# Refining a Minibinder Against eIF-1

The target was eukaryotic translation initiation factor eIF-1.

Target sequence: MSIENLKSFDPFADTGDDETATSNYIHIRIQQRNGRKTLTTVQGVPEEYDLKRILKVLKKDFACNGNIVKDPEMGEIIQLQGDQRAKVCEFMISQLGLQKKNIKIHGF

Starting binder sequence: GYKEYDTDDLDFMRDEVLYPKSQGEKFEGYIRFYAKDNEERYYDLSEFNGMSDEEIDAVFDRLRRLRQ

Predicted structure:
């Protein structure tokens, strides 16, 4: 029954370990573009949160640019200029009351 | 693919168009932004398909003037 994530579509793909609940994670990712530009994305924020209001606070507090993008596969994603991963994670825990165990920071 | 952007920063949004284009992605969806009188405006992302980088720059120049 234990199946690595790389095999998500084999016969056990939907068995996903409930304790891991990987689909419940908030994913904070970094994307490097053209060698100097960095983009931080935040995916999976629960729907009860107002992402437009969150984005406004993040842009002000981090002094960065940002957008919200709605993607049919990934849902609503917050995009921030620069590497804001640590700041976003701290904001989510301290200001939104989210649990660190439900936040996954990728990349560096 | 299909995306809907909500932005108040058209320079940042330009990079969000030019980078995926450089990777060969096709566009569908729209950009929603606020003009200078707080009027909500949108631009159809599919219009970017087939444009050169210079044409896309000209589009963003035009959109920025709507904000001034």
């Amino acid at each position: 029954m234990s199946i690595e994530n790389l095999k998500s579509f084999d016969p056990f793909a939907d068995t996903g370990d409930d304790e891991t609940a990987t689909s419940n994670y908030i994913h904070i990712r970094i994307q490097q573009r053209n060698g100097r530009k960095t983009l931080t994305t935040v995916q999976g924020v629960p729907e009860e949160y107002d992402l437009k209001r969150i984005l406004k606070v993040l842009k002000k507090d981090f002094a960065c640019n940002g957008n919200i993008v709605k993607d049919p596969e990934m849902g609503e994603i917050i995009q921030l200029q620069g590497d804001q991963r640590a700041k976003v994670c701290e904001f989510m825990i301290s200001q939104l009351g989210l649990q660190k165990k439900n936040i996954k920071i990728h990349g560096f | 693919g299909y995306k809907e952007y909500d932005t108040d920063d058209l320079d940042f949004m330009r990079d969000e168009v030019l980078y995926p284009k450089s990777q060969g992605e096709k566009f569908e969806g729209y950009i929603r932004f606020y003009a200078k009188d707080n009027e909500e405006r949108y631009y159809d992302l599919s219009e970017f398909n087939g444009m050169s980088d210079e044409e896309i720059d000209a589009v963003f120049d035009r959109l920025r003037r709507l904000r001034q």

All structures and binding outcomes described here were predicted by computation, not measured.

## The first strand and the second helix

In round 1, the binder mutation Y2L was predicted to weaken binding. Tyr2, on the first strand, had rested against target Pro72, whereas the leucine variant could not be placed reliably on the target. Aromatic rings often stack well on proline, and leucine may have been a poor substitute for that flat surface.

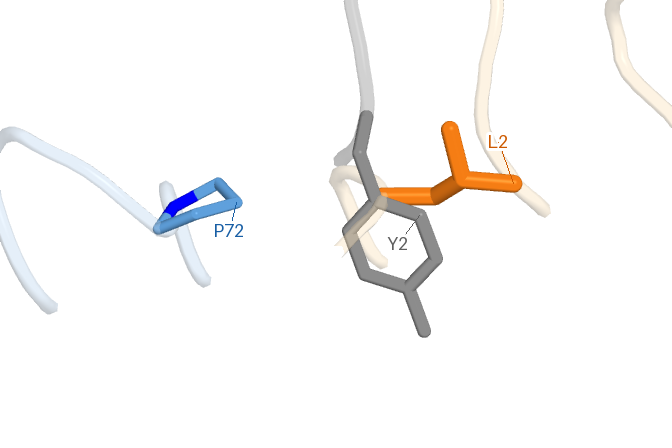
Y2L is shown beside target Pro72, with the old side chain in gray, the new one in orange and the target residue in blue. Each close-up shows one of several predicted models, with close polar atoms joined by dashes; only those that persist from model to model count as bonds in the text.

Round 2 tried R64M, which came out behind in the prediction, leaving the starting design as the incumbent. Arg64, on the binder's second helix, had made no lasting contact with the target, so the contacts did not explain why the variant's placement became uncertain.

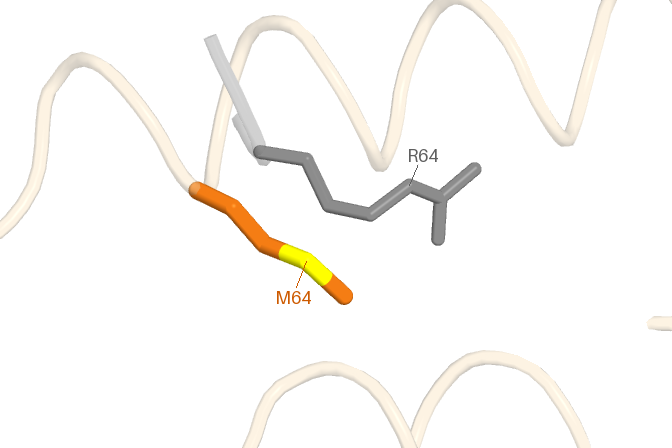
R64M is shown with no target residue near enough to draw.

With R67Q, in round 3, the binder was predicted to bind more tightly, and this design became the incumbent. Neither arginine nor glutamine engaged the target steadily from this second-helix position. Removing a positive charge may have suited a target site rich in lysine and arginine, but no direct contact accounted for the gain.

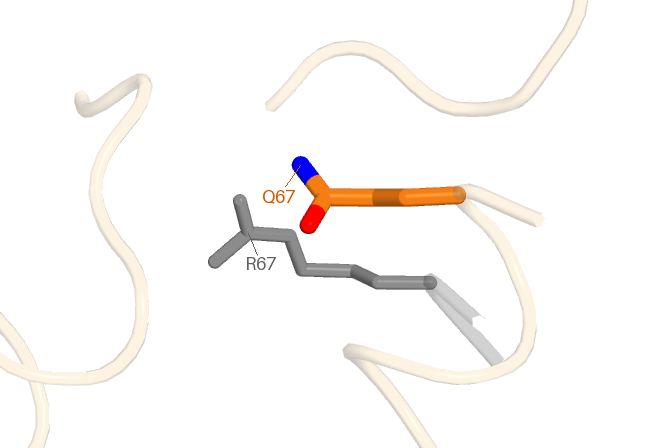
R67Q is shown without any target residue in drawing range.

## The first helix and the segment leading into it

Round 4 introduced F12R, and the design was far less likely to bind, by the model. From the binder's first helix, Phe12 had nestled against target Leu39, Asn65, Gly66, Asn67, Gln79 and Gln81. With arginine, no dependable complex emerged. Because glycine lacks a side chain, Gly66 probably left room for a broad ring, which a flexible, charged group could not replace.

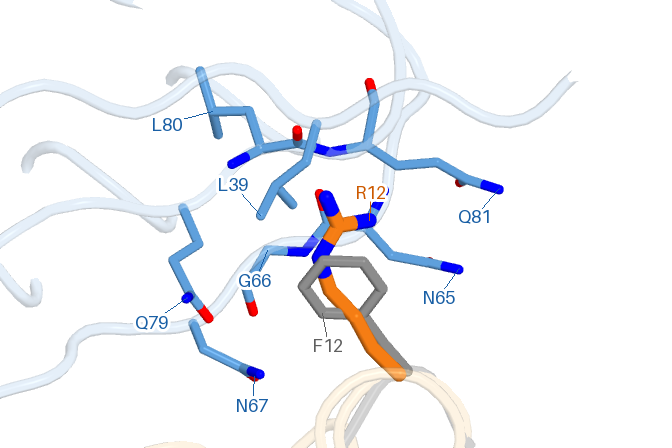
F12R is overlaid on the incumbent's pose, among target residues including Leu39, Gly66 and Gln81.

K3E, in round 5, fell far behind in the prediction. Binder Lys3, on the first strand, had lain against target Val69 and formed a salt bridge with target Asp71. The variant's binding position was unresolved, but glutamate would plausibly have brought a negative charge near Asp71, turning attraction into repulsion.

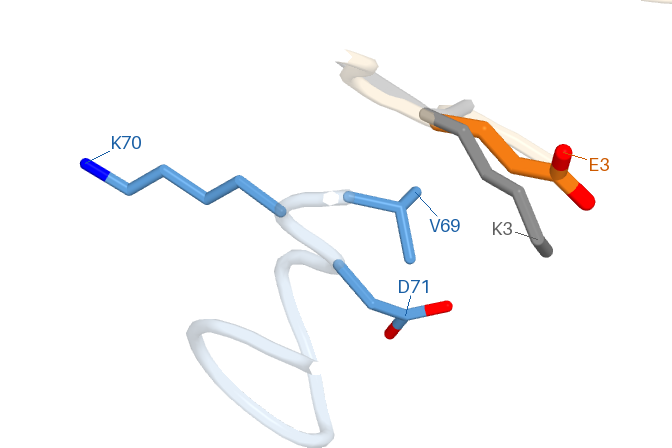
K3E is overlaid on the incumbent's pose beside target Val69, Lys70 and Asp71.

Much weaker binding was predicted for D9E in round 6. Asp9, in the binder loop before the first helix, had touched target Asn65 and hydrogen-bonded to it; the glutamate variant found no convincing fit. The mutation kept the charge and added one methylene group, suggesting that side-chain length mattered here.

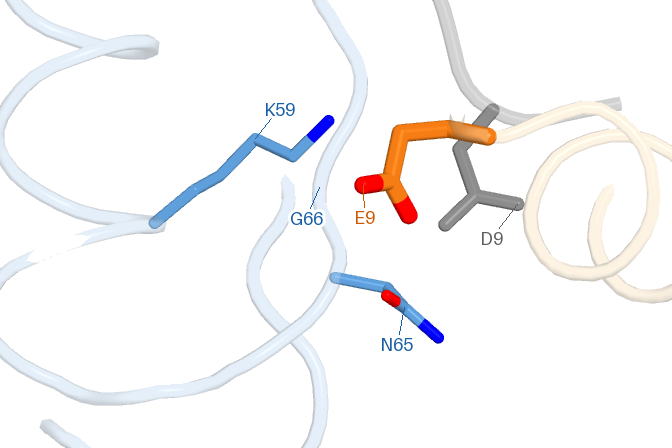
D9E is overlaid on the incumbent's pose near target Lys59, Asn65 and Gly66.

In round 7, F12V made binding far less likely, by the model. Binder Phe12 had covered the target patch around Leu39 and Gly66, and without it the predicted arrangement was unreliable. Valine is hydrophobic but short and branched, so hydrophobicity alone was apparently insufficient.

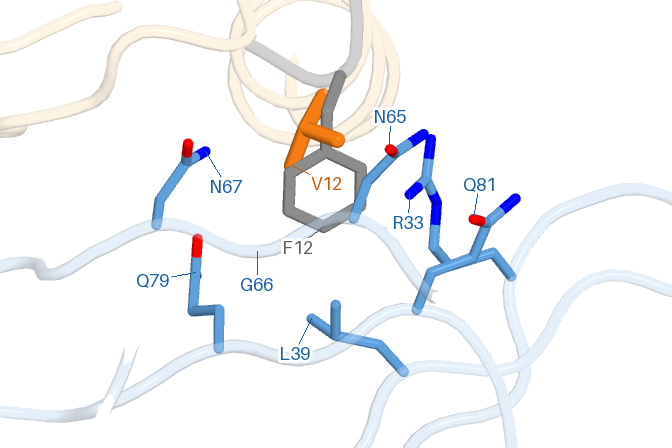
F12V is overlaid on the incumbent's pose, facing target residues including Leu39, Asn65 and Asn67.

## Charged positions on the helices

Round 8 tested E54K, which finished about level in the prediction and was not kept. Neither side chain had a persistent target partner at this position on the binder's second helix, consistent with the small effect of reversing its charge.

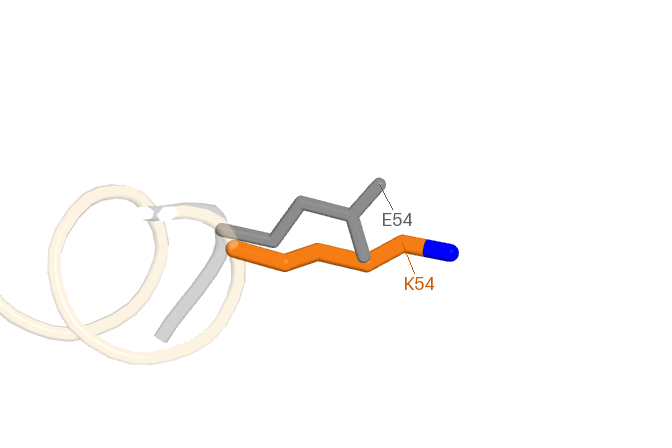
E54K is shown with no target residue close enough to include.

The D15Y variant of round 9 was predicted to bind much more weakly. Asp15, on the binder's first helix, had formed a salt bridge with target Lys37, and the tyrosine variant lacked a trustworthy bound structure. Losing the charge pair was a likely cause, although the added bulk could also have contributed.

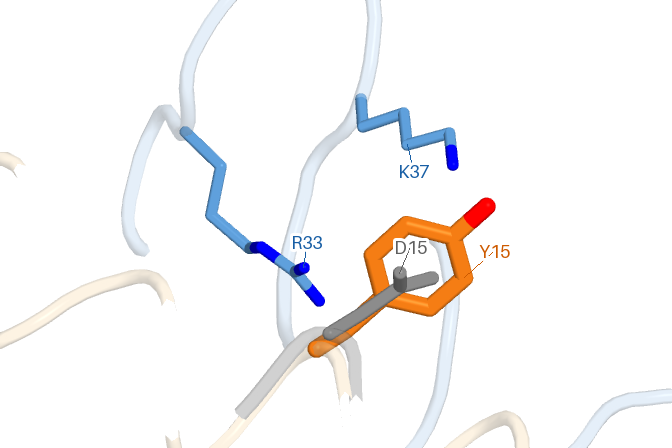
D15Y is overlaid on the incumbent's pose beside target Arg33 and Lys37.

Round 10 returned to R64M, now in the presence of R67Q, and it came out ahead in the prediction and was carried forward. Like the arginine before it, binder Met64 had no stable target contact. Elsewhere, binder Asp9 gained a salt bridge with target Lys59 and a hydrogen bond to the backbone of target Gly66. Binder Glu16 gained a hydrogen bond to target Gln79 but stopped touching target Leu39.

How the mutation produced these indirect shifts was unclear. The contrast with round 2 suggested that its effect depended on the surrounding sequence, though variability in the predictions could also have played a part.

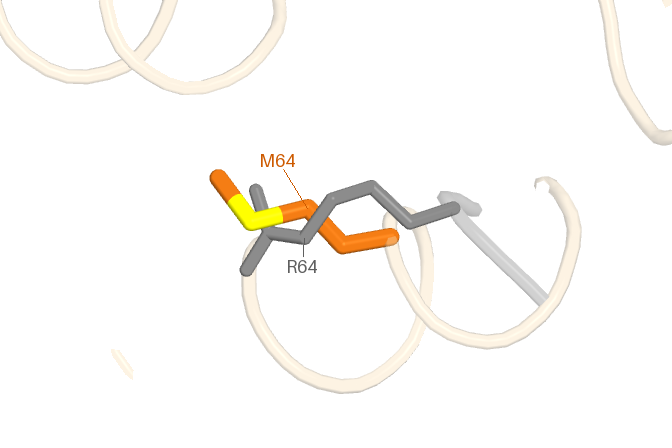
R64M is shown in the design carrying R67Q, with no target residue near enough to draw.

## The loop and its flanking strand and helix

Tighter binding was predicted for D9N in round 11, making it the new incumbent. Binder Asn9 gave up aspartate's links to target Lys59 and Gly66, stayed against target Asn65 and formed a hydrogen bond with it. Asparagine has nearly the same reach as aspartate, but its amide can donate as well as accept hydrogen bonds, which may have suited Asn65.

The binder's other contacts also shifted. Glu16 traded its bonds to target Arg33 and Gln79 for packing and a hydrogen bond with target Gln81. Val17 came against target Gln79, and Thr7 lost its packing against target Asn67. The gain therefore could not be assigned to a single bond.

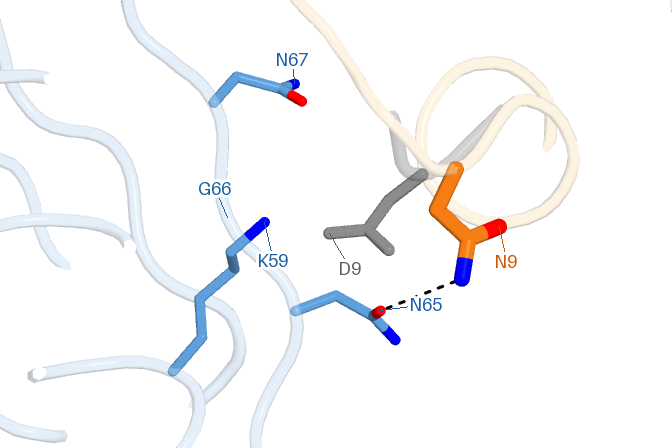
D9N is shown with target Lys59, Asn65, Gly66 and Asn67.

Round 12 applied F12V to this incumbent, and the variant trailed far behind in the prediction. Binder Phe12 had still occupied the target surface around Gly66, and valine again yielded no well-defined complex. The intervening mutations had apparently not reduced the need for the ring.

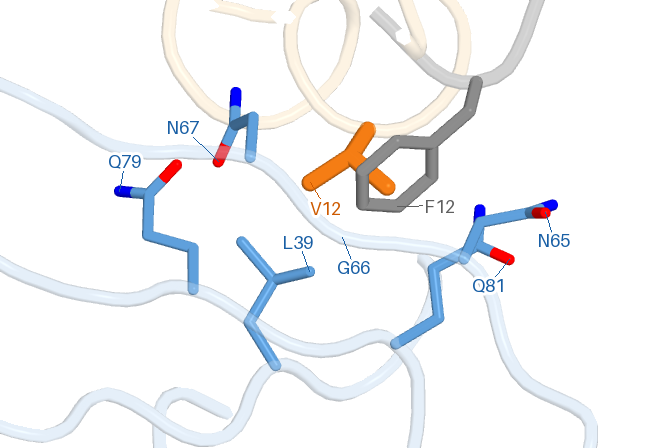
F12V is shown among target Leu39, Asn65, Gly66, Asn67, Gln79 and Gln81.

K3L, in round 13, was predicted to bind far more weakly. Binder Leu3 touched target Val69 and Asp71 but could not form lysine's salt bridge. Binder Asn9 lost its packing against target Asn65, and binder Glu16 left target Gln81 for Arg33 and Leu39. A new salt bridge between binder Asp15 and target Arg36 did not compensate. Together with K3E, this suggested that a positive side chain suited the neighborhood of Asp71 better than an acidic or nonpolar one.

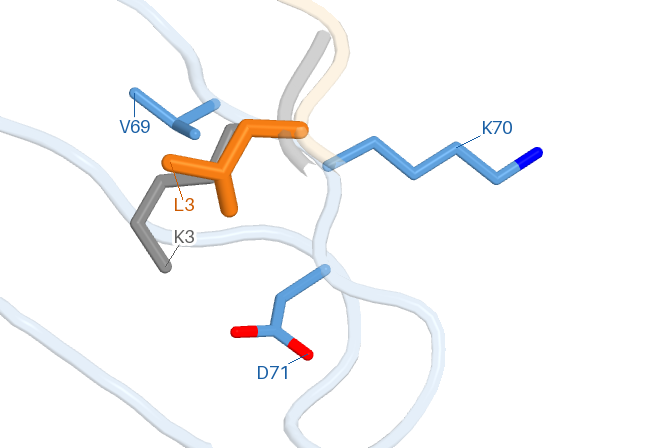
K3L is shown beside target Val69, Lys70 and Asp71.

## Along the first helix and its preceding loop

In round 14, P20N made the design more likely to bind, by the model, and it was retained. Pro20, in the binder's first helix, had leaned on target Arg36, whereas Asn20 had no consistent target partner. Proline lacks the backbone hydrogen used in helical hydrogen bonds, so replacing it may have relaxed the helix.

On that helix, Asp15 regained its salt bridge with target Lys37, and Glu16 exchanged its hydrogen bond to target Gln81 for bonds to Arg33 and Gln79. Meanwhile, binder Asn9 lost its packing against target Asn65, and binder Lys3 lost its salt bridge with target Asp71. That bridge was thus apparently dispensable in this design.

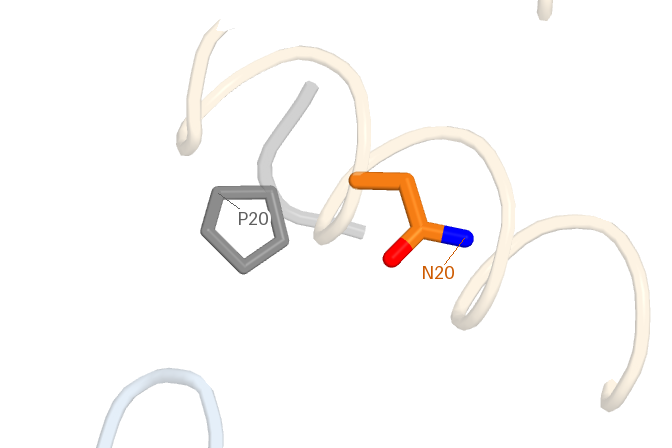
P20N is shown with the previous binder overlaid on the new pose and no target residue in drawing range.

Round 15 brought N9T, which came out far behind in the prediction. Binder Thr9 touched target Asn65 but lacked the hydrogen bond that Asn9 had made. Threonine branches close to the backbone, and its hydroxyl probably could not match the reach of the amide.

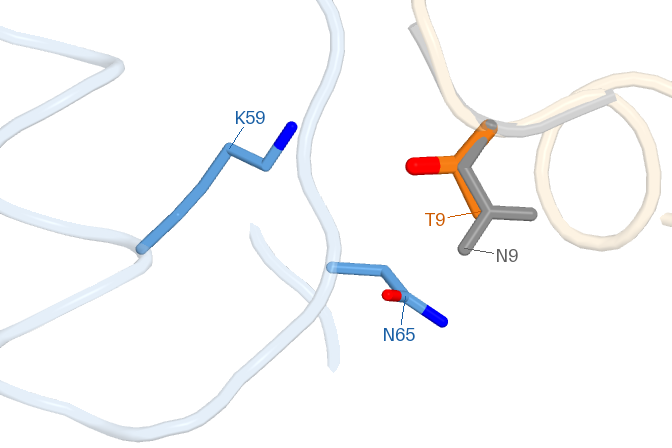
N9T is shown near target Lys59 and Asn65.

For F12S, in round 16, predicted binding was much weaker. Binder Phe12 had spanned target Leu39, Asn65, Gly66, Asn67 and Gln81, while the serine variant could not be positioned with any certainty. So small and polar a side chain presumably left that surface uncovered.

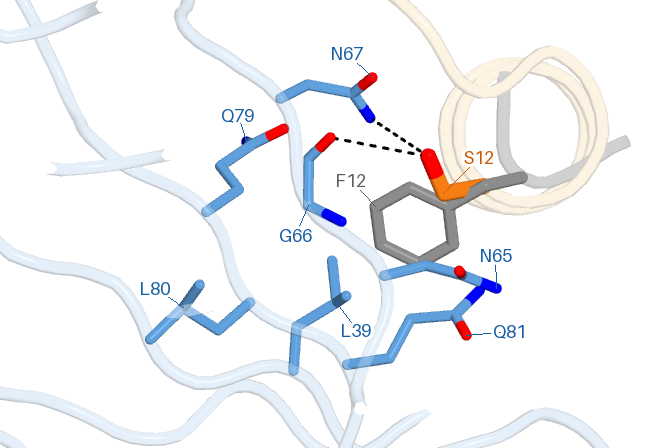
F12S is shown facing target residues including Leu39, Gly66 and Gln81.

## The interface as a whole

The best design was the incumbent from round 14, carrying D9N+P20N+R64M+R67Q. It came out far ahead of the starting binder in the prediction, and its interface was modelled with confidence.

Final binder sequence: GYKEYDTDNLDFMRDEVLYNKSQGEKFEGYIRFYAKDNEERYYDLSEFNGMSDEEIDAVFDRLMRLQQ

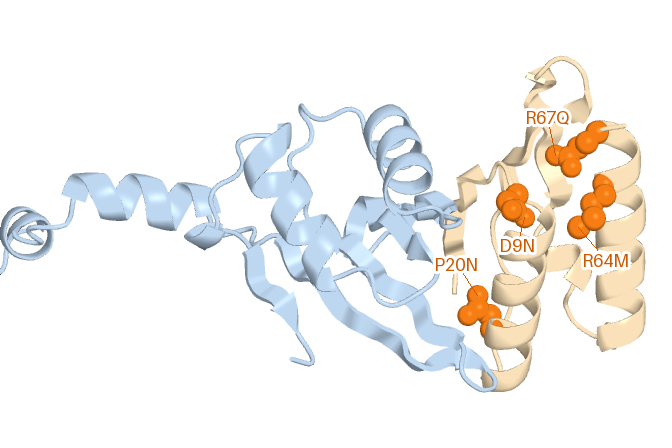
The final complex is shown with the target in pale blue, the binder in pale orange and the side chains of D9N+P20N+R64M+R67Q as orange spheres.

The predictions favored a binder whose first strand paired with a target strand, through backbone hydrogen bonds from Glu4 and Asp6 to target Lys70 and Ile68. Along that strand, they preferred an aromatic Tyr2 against target Pro72 and a long, positive Lys3 over target Val69, near Asp71.

Acidic binder residues met the target's positive charges: Asp6 paired with Lys52, Asp8 with Lys59, Asp15 with Lys37 and Glu16 with Arg33, although only Asp15 was tested by mutation. Away from direct contact, the predictions favored neutral Gln67 and, once that was present, Met64.

Most clearly, the predictions favored a large aromatic ring at binder position 12, covering the target patch around Leu39 and Gly66, and an asparagine-sized hydrogen-bonding group at position 9, facing target Asn65. They argued against small or charged residues at position 12, glutamate or threonine at position 9, acidic or nonpolar replacements for Lys3, a bulky neutral replacement for Asp15, and proline at position 20 in the first helix.